# An antibody Fv against a Hyphomicrobiales response regulator

The surface covered by the Fv comprised two neighbouring helices of a Hyphomicrobiales response regulator, together with adjoining loops and part of a strand. All structures and binding outcomes described here were computed rather than measured.

Target sequence: MGSDIVVLVVEDDVFQRLLAVDLVEAAGFTALEAKSGDEALKVLENRADISILFTDVRMPGDTNGLQLARFVSERYPCVQIIIVSGDTSPTDTSMPLGSAFFAKPYRDEQITRTLNRFATLH

Starting Fv: VH: QVQLQQSGAELVKPGASVKLSCTPSGFTVTKSALQWVKQRPEQGLEWIGRIVASKGDIKYDPKFQGKATITADTSSNTAYLQLSSLTSEDTAVYYCASEGVSPPALIAFDYWGQGTTVTVSS VL: DIEMTQSPSSLGVSVGEKVTMSCKSSQNLLEKILNKNALAWYQQKPGQSPKLLIYWASTRESGVPDRFTGTGSGTDFTLTISSVKAEDLAVYYCQQDLKYPYTFGAGTKLELK

The two are predicted to dock like this:
């Protein structure tokens, strides 16, 4: 592979995080992990090469996944964003421009297709 | 060797349009938020706007809406600033600048082009 | 829009002197998620493009001499040059990048006496 796409997976549940990591790696990309929004912010501060944020909305801590996504869209404008949520209610018209949203349980093909589409933008 | 190469000086008549270019080397136009900044002779800096080419996201200072059009062409790795309905007040040096190219990312305008002088004279 | 006010507009100095210049914003520049102030300082020498000196109010960009120090928080910020060199003669601009539109101060021109 010529390019090294790096995906930051943000998910507090260890099993769901491992499944998401496996999905990212199966798509041929590098996965980094964070178990909270606060941990994700620290990873983002230390890595300039993150291309995609793959985050759950509901997480413990001061920064939930939607707050994280909004911040990343503003401060890391070239990072593409995938948001997943267990809440099936329409959540918010303030989703960042160009972000993708999927309700849990999501199908692997939905995420893989989106990962590949976002990878072509880099 | 990160650089932003800008197009050459322009001498134009009032009422005309001009299109300025900015070509990064050492990174692609999709990897940065490319900014445009105006500087009139012996005056300060004015932010015109910026483009996130990977998302098609363009922001302008309201003062420049209708005057400036920012675009990018990913196939030529080039961002553009078009200025329309030129007047003597548009006589200035126009800079492109990057945000988020080098660590720490996404913090300020870290690389600047050499500037393009636009002179509007009758 | 966030207004950025720099003072003084110009400063006459001798080589070796300590110089302090002020930048004030009309709104608090603290970005609460990062707990950092969204304030940058640029140097522009005659005939040259601006050059980033300091970001997040106090962090020196790579390659910037340690005689340049940024301090301050909230709405009040200061750039200090501990011992001015001839090569430091330039216009210094502050800029906020907290909210669009991004805005610059009018600049402080550093000149030899």
């Amino acid at each position: 592979m010529g390019s090294d796409i790096v995906v930051l997976v943000v998910e507090d549940d260890v099993f769901q995080r491992l499944l998401a990591v496996d999905l990212v790696e199966a798509a041929g990309f590098t996965a980094l992990e964070a178990k909270s929004g606060d941990e994700a912010l620290k990873v983002l501060e230390n890595r300039a090469d993150i291309s995609i944020l793959f985050t759950d909305v509901r997480m413990p801590g001061d920064t939930n996944g939607l707050q994280l996504a909004r911040f990343v869209s503003e401060r890391y404008p070239c990072v593409q964003i995938i948001i997943v949520s267990g809440d099936t209610s329409p959540t918010d018209t303030s989703m960042p421009l160009g972000s993708a949203f999927f309700a849990k349980p999501y199908r692997d093909e939905q995420i893989t297709r989106t990962l590949n589409r976002f990878a072509t933008l880099h | 060797q990160v650089q932003l190469q800008q197009s050459g000086a322009e001498l134009v008549k009032p009422g005309a349009s001009v299109k300025l270019s900015c070509t990064p080397s050492g990174f692609t136009v999709t990897k940065s938020a490319l900014q445009w900044v105006k500087q009139r002779p012996e005056q300060g800096l004015e932010w015109i706007g910026r483009i996130v080419a990977s998302k098609g996201d363009i922001k302008y200072d309201p003062k420049f809406q209708g005057k400036a059009t920012i675009t990018a062409d990913t196939s030529s790795n080039t961002a553009y600033l078009q200025l329309s309905s030129l007047t003597s007040e548009d006589t200035a040096v126009y800079y492109c600048a990057s945000e988020g190219v080098s660590p720490p990312a996404l913090i300020a305008f870290d690389y600047w082009g050499q500037g393009t002088t636009v002179t509007v004279s009758s | 829009d966030i207004e950025m006010t720099q003072s003084p507009s110009s400063l006459g100095v001798s080589v070796g002197e300590k110089v302090t210049m002020s930048c004030k914003s009309s709104q608090n520049l603290l970005e609460k998620i990062l707990n950092k102030n969204a304030l940058a300082w640029y140097q522009q020498k005659p005939g040259q493009s601006p050059k980033l000196l300091i970001y997040w109010a106090s962090t020196r960009e790579s390659g910037v001499p340690d005689r340049f120090t940024g301090t301050g928080s909230g709405t009040d910020f200061t750039l200090t040059i501990s011992s001015v060199k001839a090569e430091d003669l330039a216009v210094y601009y502050c800029q906020q990048d907290l909210k669009y539109p991004y805005t610059f101060g009018a600049g402080t021109k550093l000149e030899l006496k």

Residues are numbered sequentially along each chain, not by an antibody scheme. Binder residues are labelled heavy or light, and all others belong to the target. Each design was made from, and compared with, the best so far, termed the baseline.

## The Phe71 patch and the heavy-chain rim

The first design combined light p.Leu34Tyr and light p.Asp97Phe. The leucine had rested on Phe71, while the aspartate formed a salt bridge and a backbone hydrogen bond with Arg75. Predicted binding was essentially unchanged, and the starting Fv remained the baseline. The tyrosine added contacts with Leu41 and Glu45 and a hydrogen bond to Tyr76, perhaps offsetting the lost salt bridge.

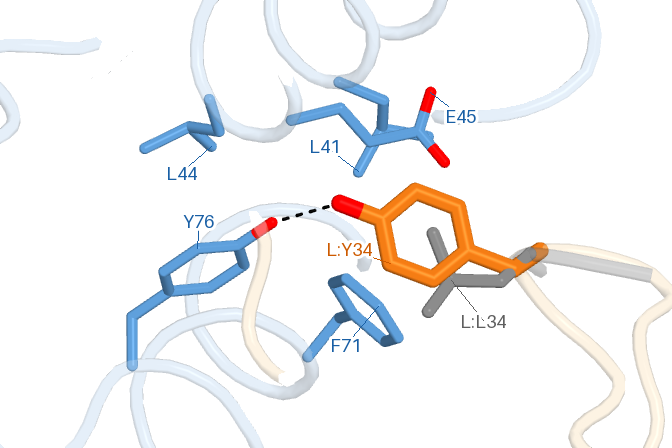
Light p.Leu34Tyr is shown with the old side chain in gray, the new in orange, and target Leu41, Glu45, Phe71 and Tyr76 in blue. The close-ups each come from a single predicted structure, whose polar contacts are dashed; a bond that most other predictions lack is treated as absent in the text.

Light p.Leu34Phe replaced the same leucine, alongside heavy p.Lys31Ser, where the lysine had grazed Cys78 and His122. This design scored below the baseline. Although the phenylalanine covered Leu41, Phe71 and Tyr76, the serine no longer reached His122, and losing a long, positive side chain may have outweighed the extra packing.

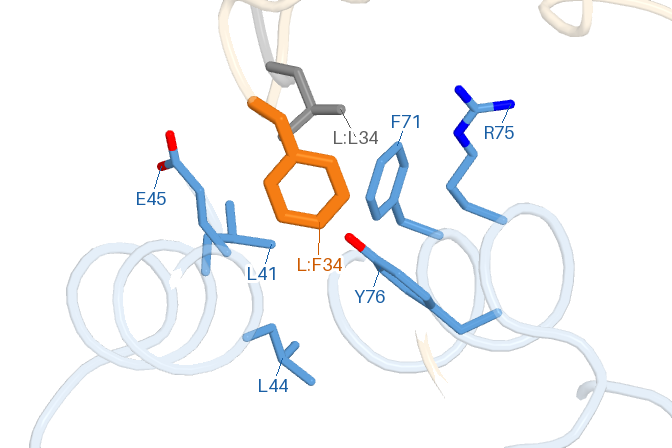
Light p.Leu34Phe is shown with Leu41, Phe71 and Tyr76.

Heavy p.Lys31Arg was then paired with heavy p.Leu106Gly, which removed a leucine lying against Arg75, Tyr76 and Pro77. The result was a predicted gain, and both mutations entered the baseline. The arginine hydrogen-bonded to Ser51 and lay against His122; elsewhere, heavy Thr30 met Leu121 and light Trp56 met Glu45. The glycine made little contact but may have let neighbouring loops settle closer.

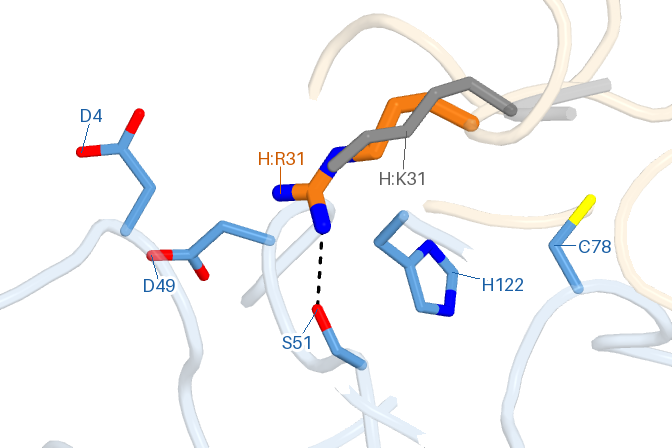
Heavy p.Lys31Arg is shown with Asp4, Asp49, Ser51 and His122.

Heavy p.Pro104Gln and light p.Ile33Asp replaced a proline touching Glu45 and an isoleucine touching Leu41 and Phe71. The design was expected to be a far weaker binder. The glutamine only brushed Ala48, while the aspartate stayed against both hydrophobic residues. Shielding a carboxylate from water there was probably costly, and CDR-H3 may also have lost rigidity.

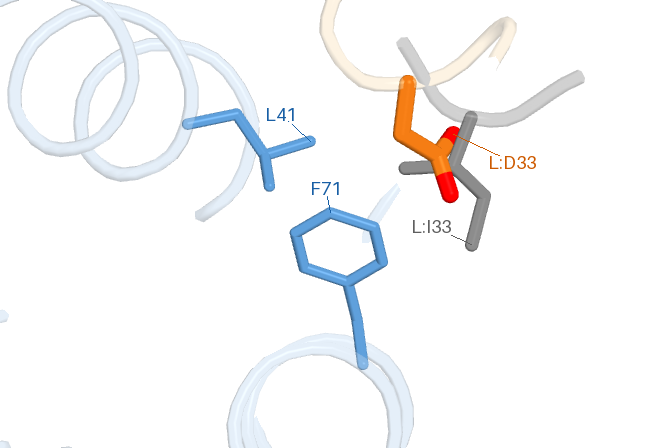
Light p.Ile33Asp is shown with Leu41 and Phe71.

Heavy p.Ser32Asp altered a marginal contact with Cys78, and heavy p.Val52Pro replaced a valine seated on Pro77 and Cys78. A large predicted loss followed. The complex could not be modelled reliably, so the new contacts were unknown. Proline may have distorted CDR-H2, or the added negative charge may have been unfavourable.

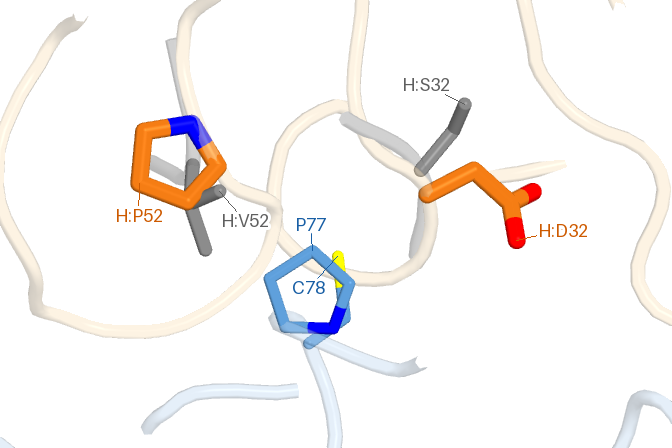
Heavy p.Val52Pro and p.Ser32Asp are laid onto the earlier design's pose beside Pro77 and Cys78.

## CDR-H3 and its surroundings

Heavy p.Ser102Gly, at a residue skimming Ala48, accompanied light p.Asp97Asn, which neutralised the partner of Arg75. The design scored about level with the baseline and was not retained. The asparagine kept the backbone hydrogen bond without the salt bridge, suggesting, as in the first design, that this charge was dispensable.

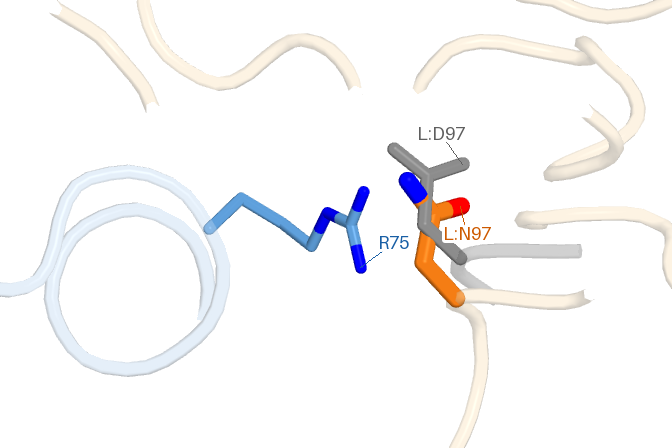
Light p.Asp97Asn is shown with Arg75.

Heavy p.Thr28Ile and heavy p.Pro103Ser changed a threonine just reaching His122 and a proline resting on Ala48. Predicted binding hardly moved, and the baseline stood. The isoleucine packed against Leu121 and His122, but contact with Ala48 loosened and heavy Arg31 lost its hydrogen bond, so the effects may have cancelled.

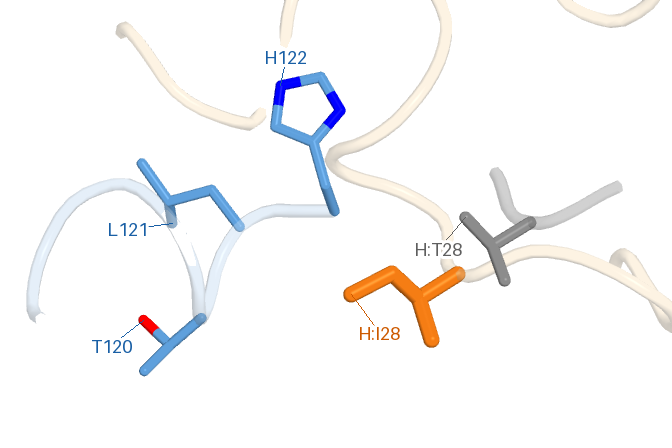
Heavy p.Thr28Ile is shown with Thr120, Leu121 and His122.

Next came heavy p.Ala105Pro and light p.Ala38Leu. The heavy-chain alanine had touched Ala48 and Tyr76 and shared a backbone hydrogen bond with Glu45; the light-chain alanine had grazed Arg75. The pair was predicted to improve binding and was carried forward. Proline gave up the hydrogen bond but extended the packing to Leu44, Glu45 and Arg47, plausibly stiffening the loop too. The leucine still only grazed Arg75, although an indirect contribution could not be excluded.

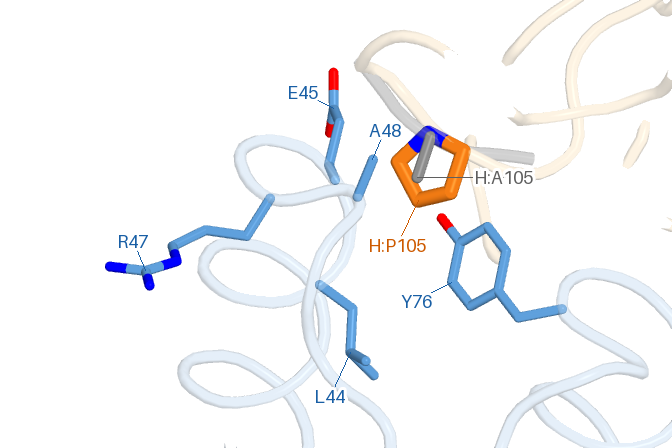
Heavy p.Ala105Pro is shown with Leu44, Glu45, Arg47, Ala48 and Tyr76.

Heavy p.Asp57Gly removed a side chain lying on Leu97, while heavy p.Ser102Met enlarged one near Ala48. Together they were predicted to impair binding. The glycine scarcely reached Leu97 and the methionine found no new partner, so the lost packing probably went uncompensated.

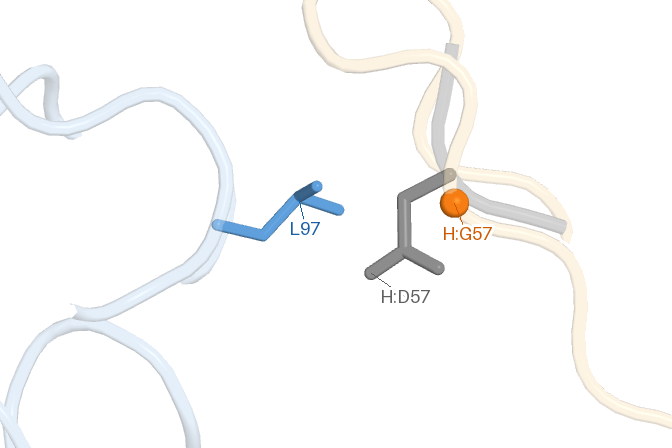
Heavy p.Asp57Gly is shown with Leu97.

## CDR-H1 beside Cys78

Heavy p.Arg31Asn was combined with the reversion light p.Leu38Ala. In this baseline, the arginine made only glancing contact with Asp49, Cys78 and His122, as did the leucine with Arg75. The design was expected to be a weaker binder. The asparagine hydrogen-bonded to His122, and the alanine remained near Arg75. As with the earlier serine, removing positive charge near Asp49 may have mattered, though so might the reversion.

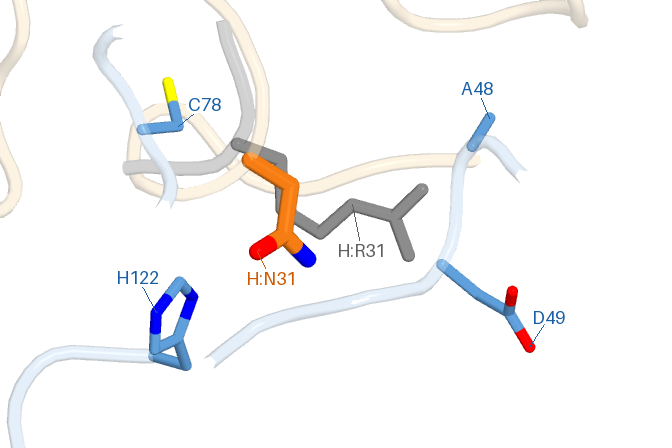
Heavy p.Arg31Asn is shown with Asp49, Cys78 and His122.

Heavy p.Ser32Asp, beside Cys78, reappeared with light p.Leu98Gln, whose leucine had brushed Glu74 and Arg75. This combination scored below the baseline. The glutamine formed hydrogen bonds with Arg75, but the aspartate gained nothing, and CDR-H3 lost contacts with Glu45 and Arg47. That loosening or the added negative charge could explain the result.

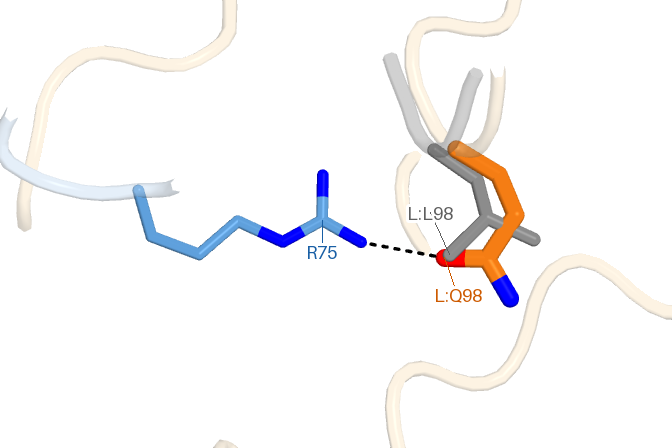
Light p.Leu98Gln is shown with Arg75.

Heavy p.Ser32Lys placed the opposite charge beside Cys78, while light p.Glu61Gln changed a residue without a persistent target contact. A predicted gain made this design the baseline. The lysine only skimmed Ala48 and Cys78 and the glutamine remained unengaged, but heavy Pro103 now met Asn46 and Arg47. Both mutations made the Fv more positive, which may have suited the target's acidic residues; their own contacts explained little.

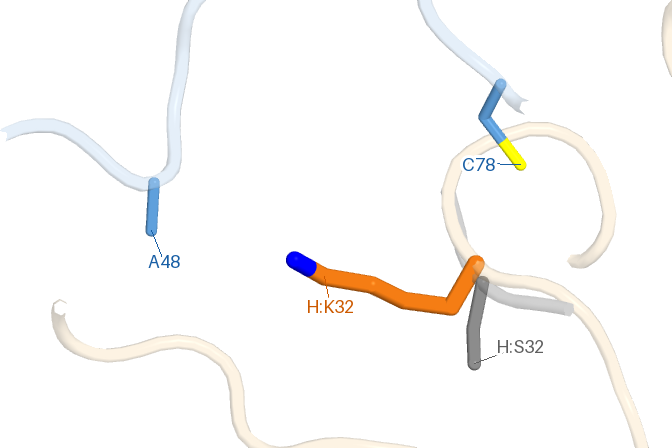
Heavy p.Ser32Lys is shown with Ala48 and Cys78.

## Around Tyr76 and the target's C-terminus

Heavy p.Pro105Trp replaced the proline nestled among Leu44, Glu45, Arg47 and Tyr76, and light p.Asp97Tyr replaced the aspartate paired with Arg75. The design scored far below the baseline. The tryptophan reached Phe71 but left Leu44 and Arg47, and light Trp56 lost Glu45. The tyrosine kept only the backbone hydrogen bond. Since losing that salt bridge had been tolerated before, the bulky tryptophan seemed the likelier cause, although it was not tested alone.

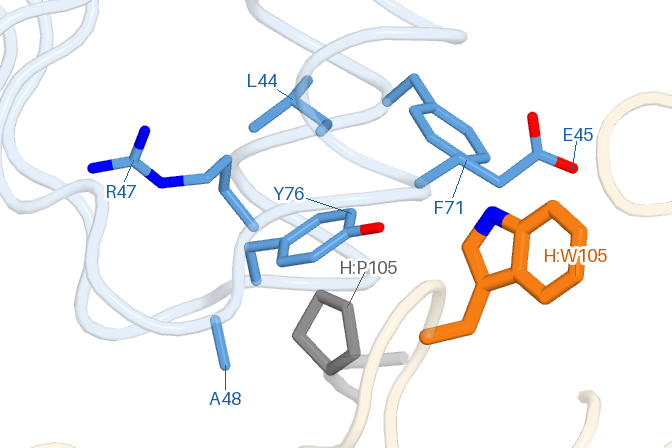
Heavy p.Pro105Trp is shown with Leu44, Glu45, Arg47, Phe71 and Tyr76.

Heavy p.Pro103Thr and light p.Leu34Arg changed the proline against Asn46 and Arg47 and the leucine against Phe71. The outcome was a predicted loss. The threonine made no lasting contact, and heavy Pro105 lost much of its packing. The arginine retained Phe71 and hydrogen-bonded to Tyr76 but lay close to Arg75, so charge repulsion may have compounded a loosened CDR-H3.

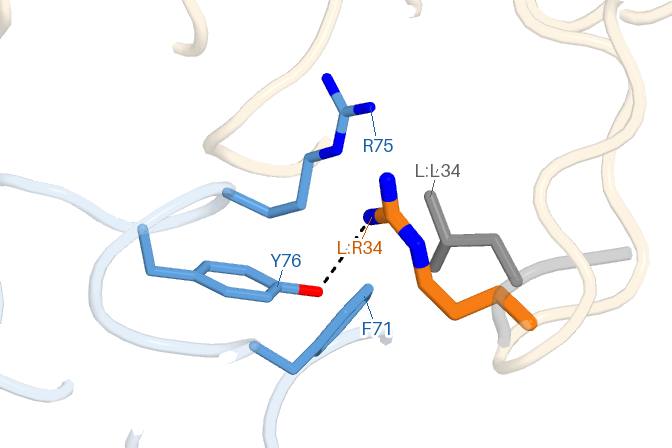
Light p.Leu34Arg is shown with Phe71, Arg75 and Tyr76.

Heavy p.Thr30Val replaced a threonine that touched Leu121 and hydrogen-bonded to its backbone; heavy p.Ser54Thr replaced a serine bordering Cys78, Gln80 and Leu121. These mutations were predicted to impair binding. The valine lay against His122 and the new threonine against Leu121, apparently without making up for the hydrogen bond.

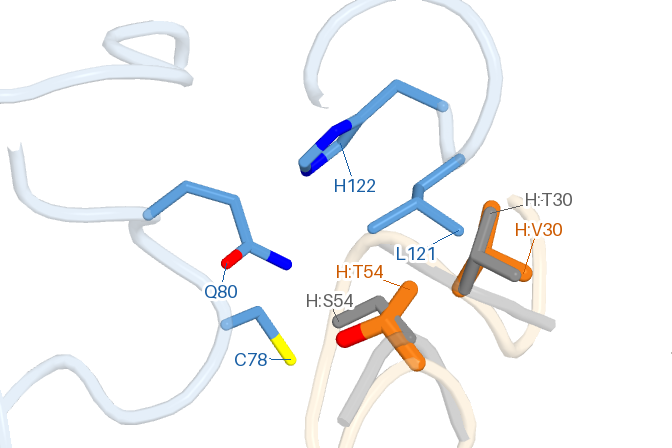
Heavy p.Thr30Val and p.Ser54Thr are shown with Cys78, Gln80, Leu121 and His122.

## The interface as a whole

The best design carried heavy p.Lys31Arg, p.Ser32Lys, p.Ala105Pro and p.Leu106Gly, with light p.Ala38Leu and p.Glu61Gln. Its interface was modelled with confidence, and it was expected to be a far stronger binder than the starting Fv.

Final Fv: VH: QVQLQQSGAELVKPGASVKLSCTPSGFTVTRKALQWVKQRPEQGLEWIGRIVASKGDIKYDPKFQGKATITADTSSNTAYLQLSSLTSEDTAVYYCASEGVSPPPGIAFDYWGQGTTVTVSS VL: DIEMTQSPSSLGVSVGEKVTMSCKSSQNLLEKILNKNLLAWYQQKPGQSPKLLIYWASTRQSGVPDRFTGTGSGTDFTLTISSVKAEDLAVYYCQQDLKYPYTFGAGTKLELK

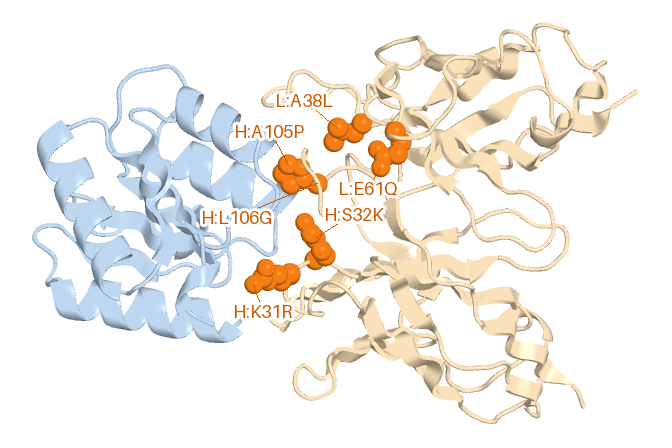
The final complex is shown with the target in pale blue, the binder in pale orange, and side chains differing from the start as orange spheres.

Because mutations came in pairs, individual preferences remained inferences. The predictions favoured compact prolines at heavy 103 to 105 against Leu44 to Arg47 and Tyr76, followed by glycine at heavy 106. They also favoured hydrophobic side chains at light 33 and 34 over the Leu41 and Phe71 patch, and long, positive ones at heavy 31 and 32.

The favoured interface kept a hydroxyl at heavy 30 for Leu121, heavy Val52 on Pro77 and Cys78, and heavy Asp57 on Leu97. Heavy Lys55 bonded to the backbone of Pro77 and Val79, light Glu31 met Phe71, and light Trp56 met Glu45, though none of these three was varied. At light 97, the backbone bond to Arg75 persisted while the charge appeared optional.

The predictions argued against acidic residues at light 33 or heavy 32, positive charge at light 34, proline at heavy 52 and a bulky aromatic at heavy 105. Added hydrogen bonds brought no predicted gain when CDR-H3 packing was lost alongside them.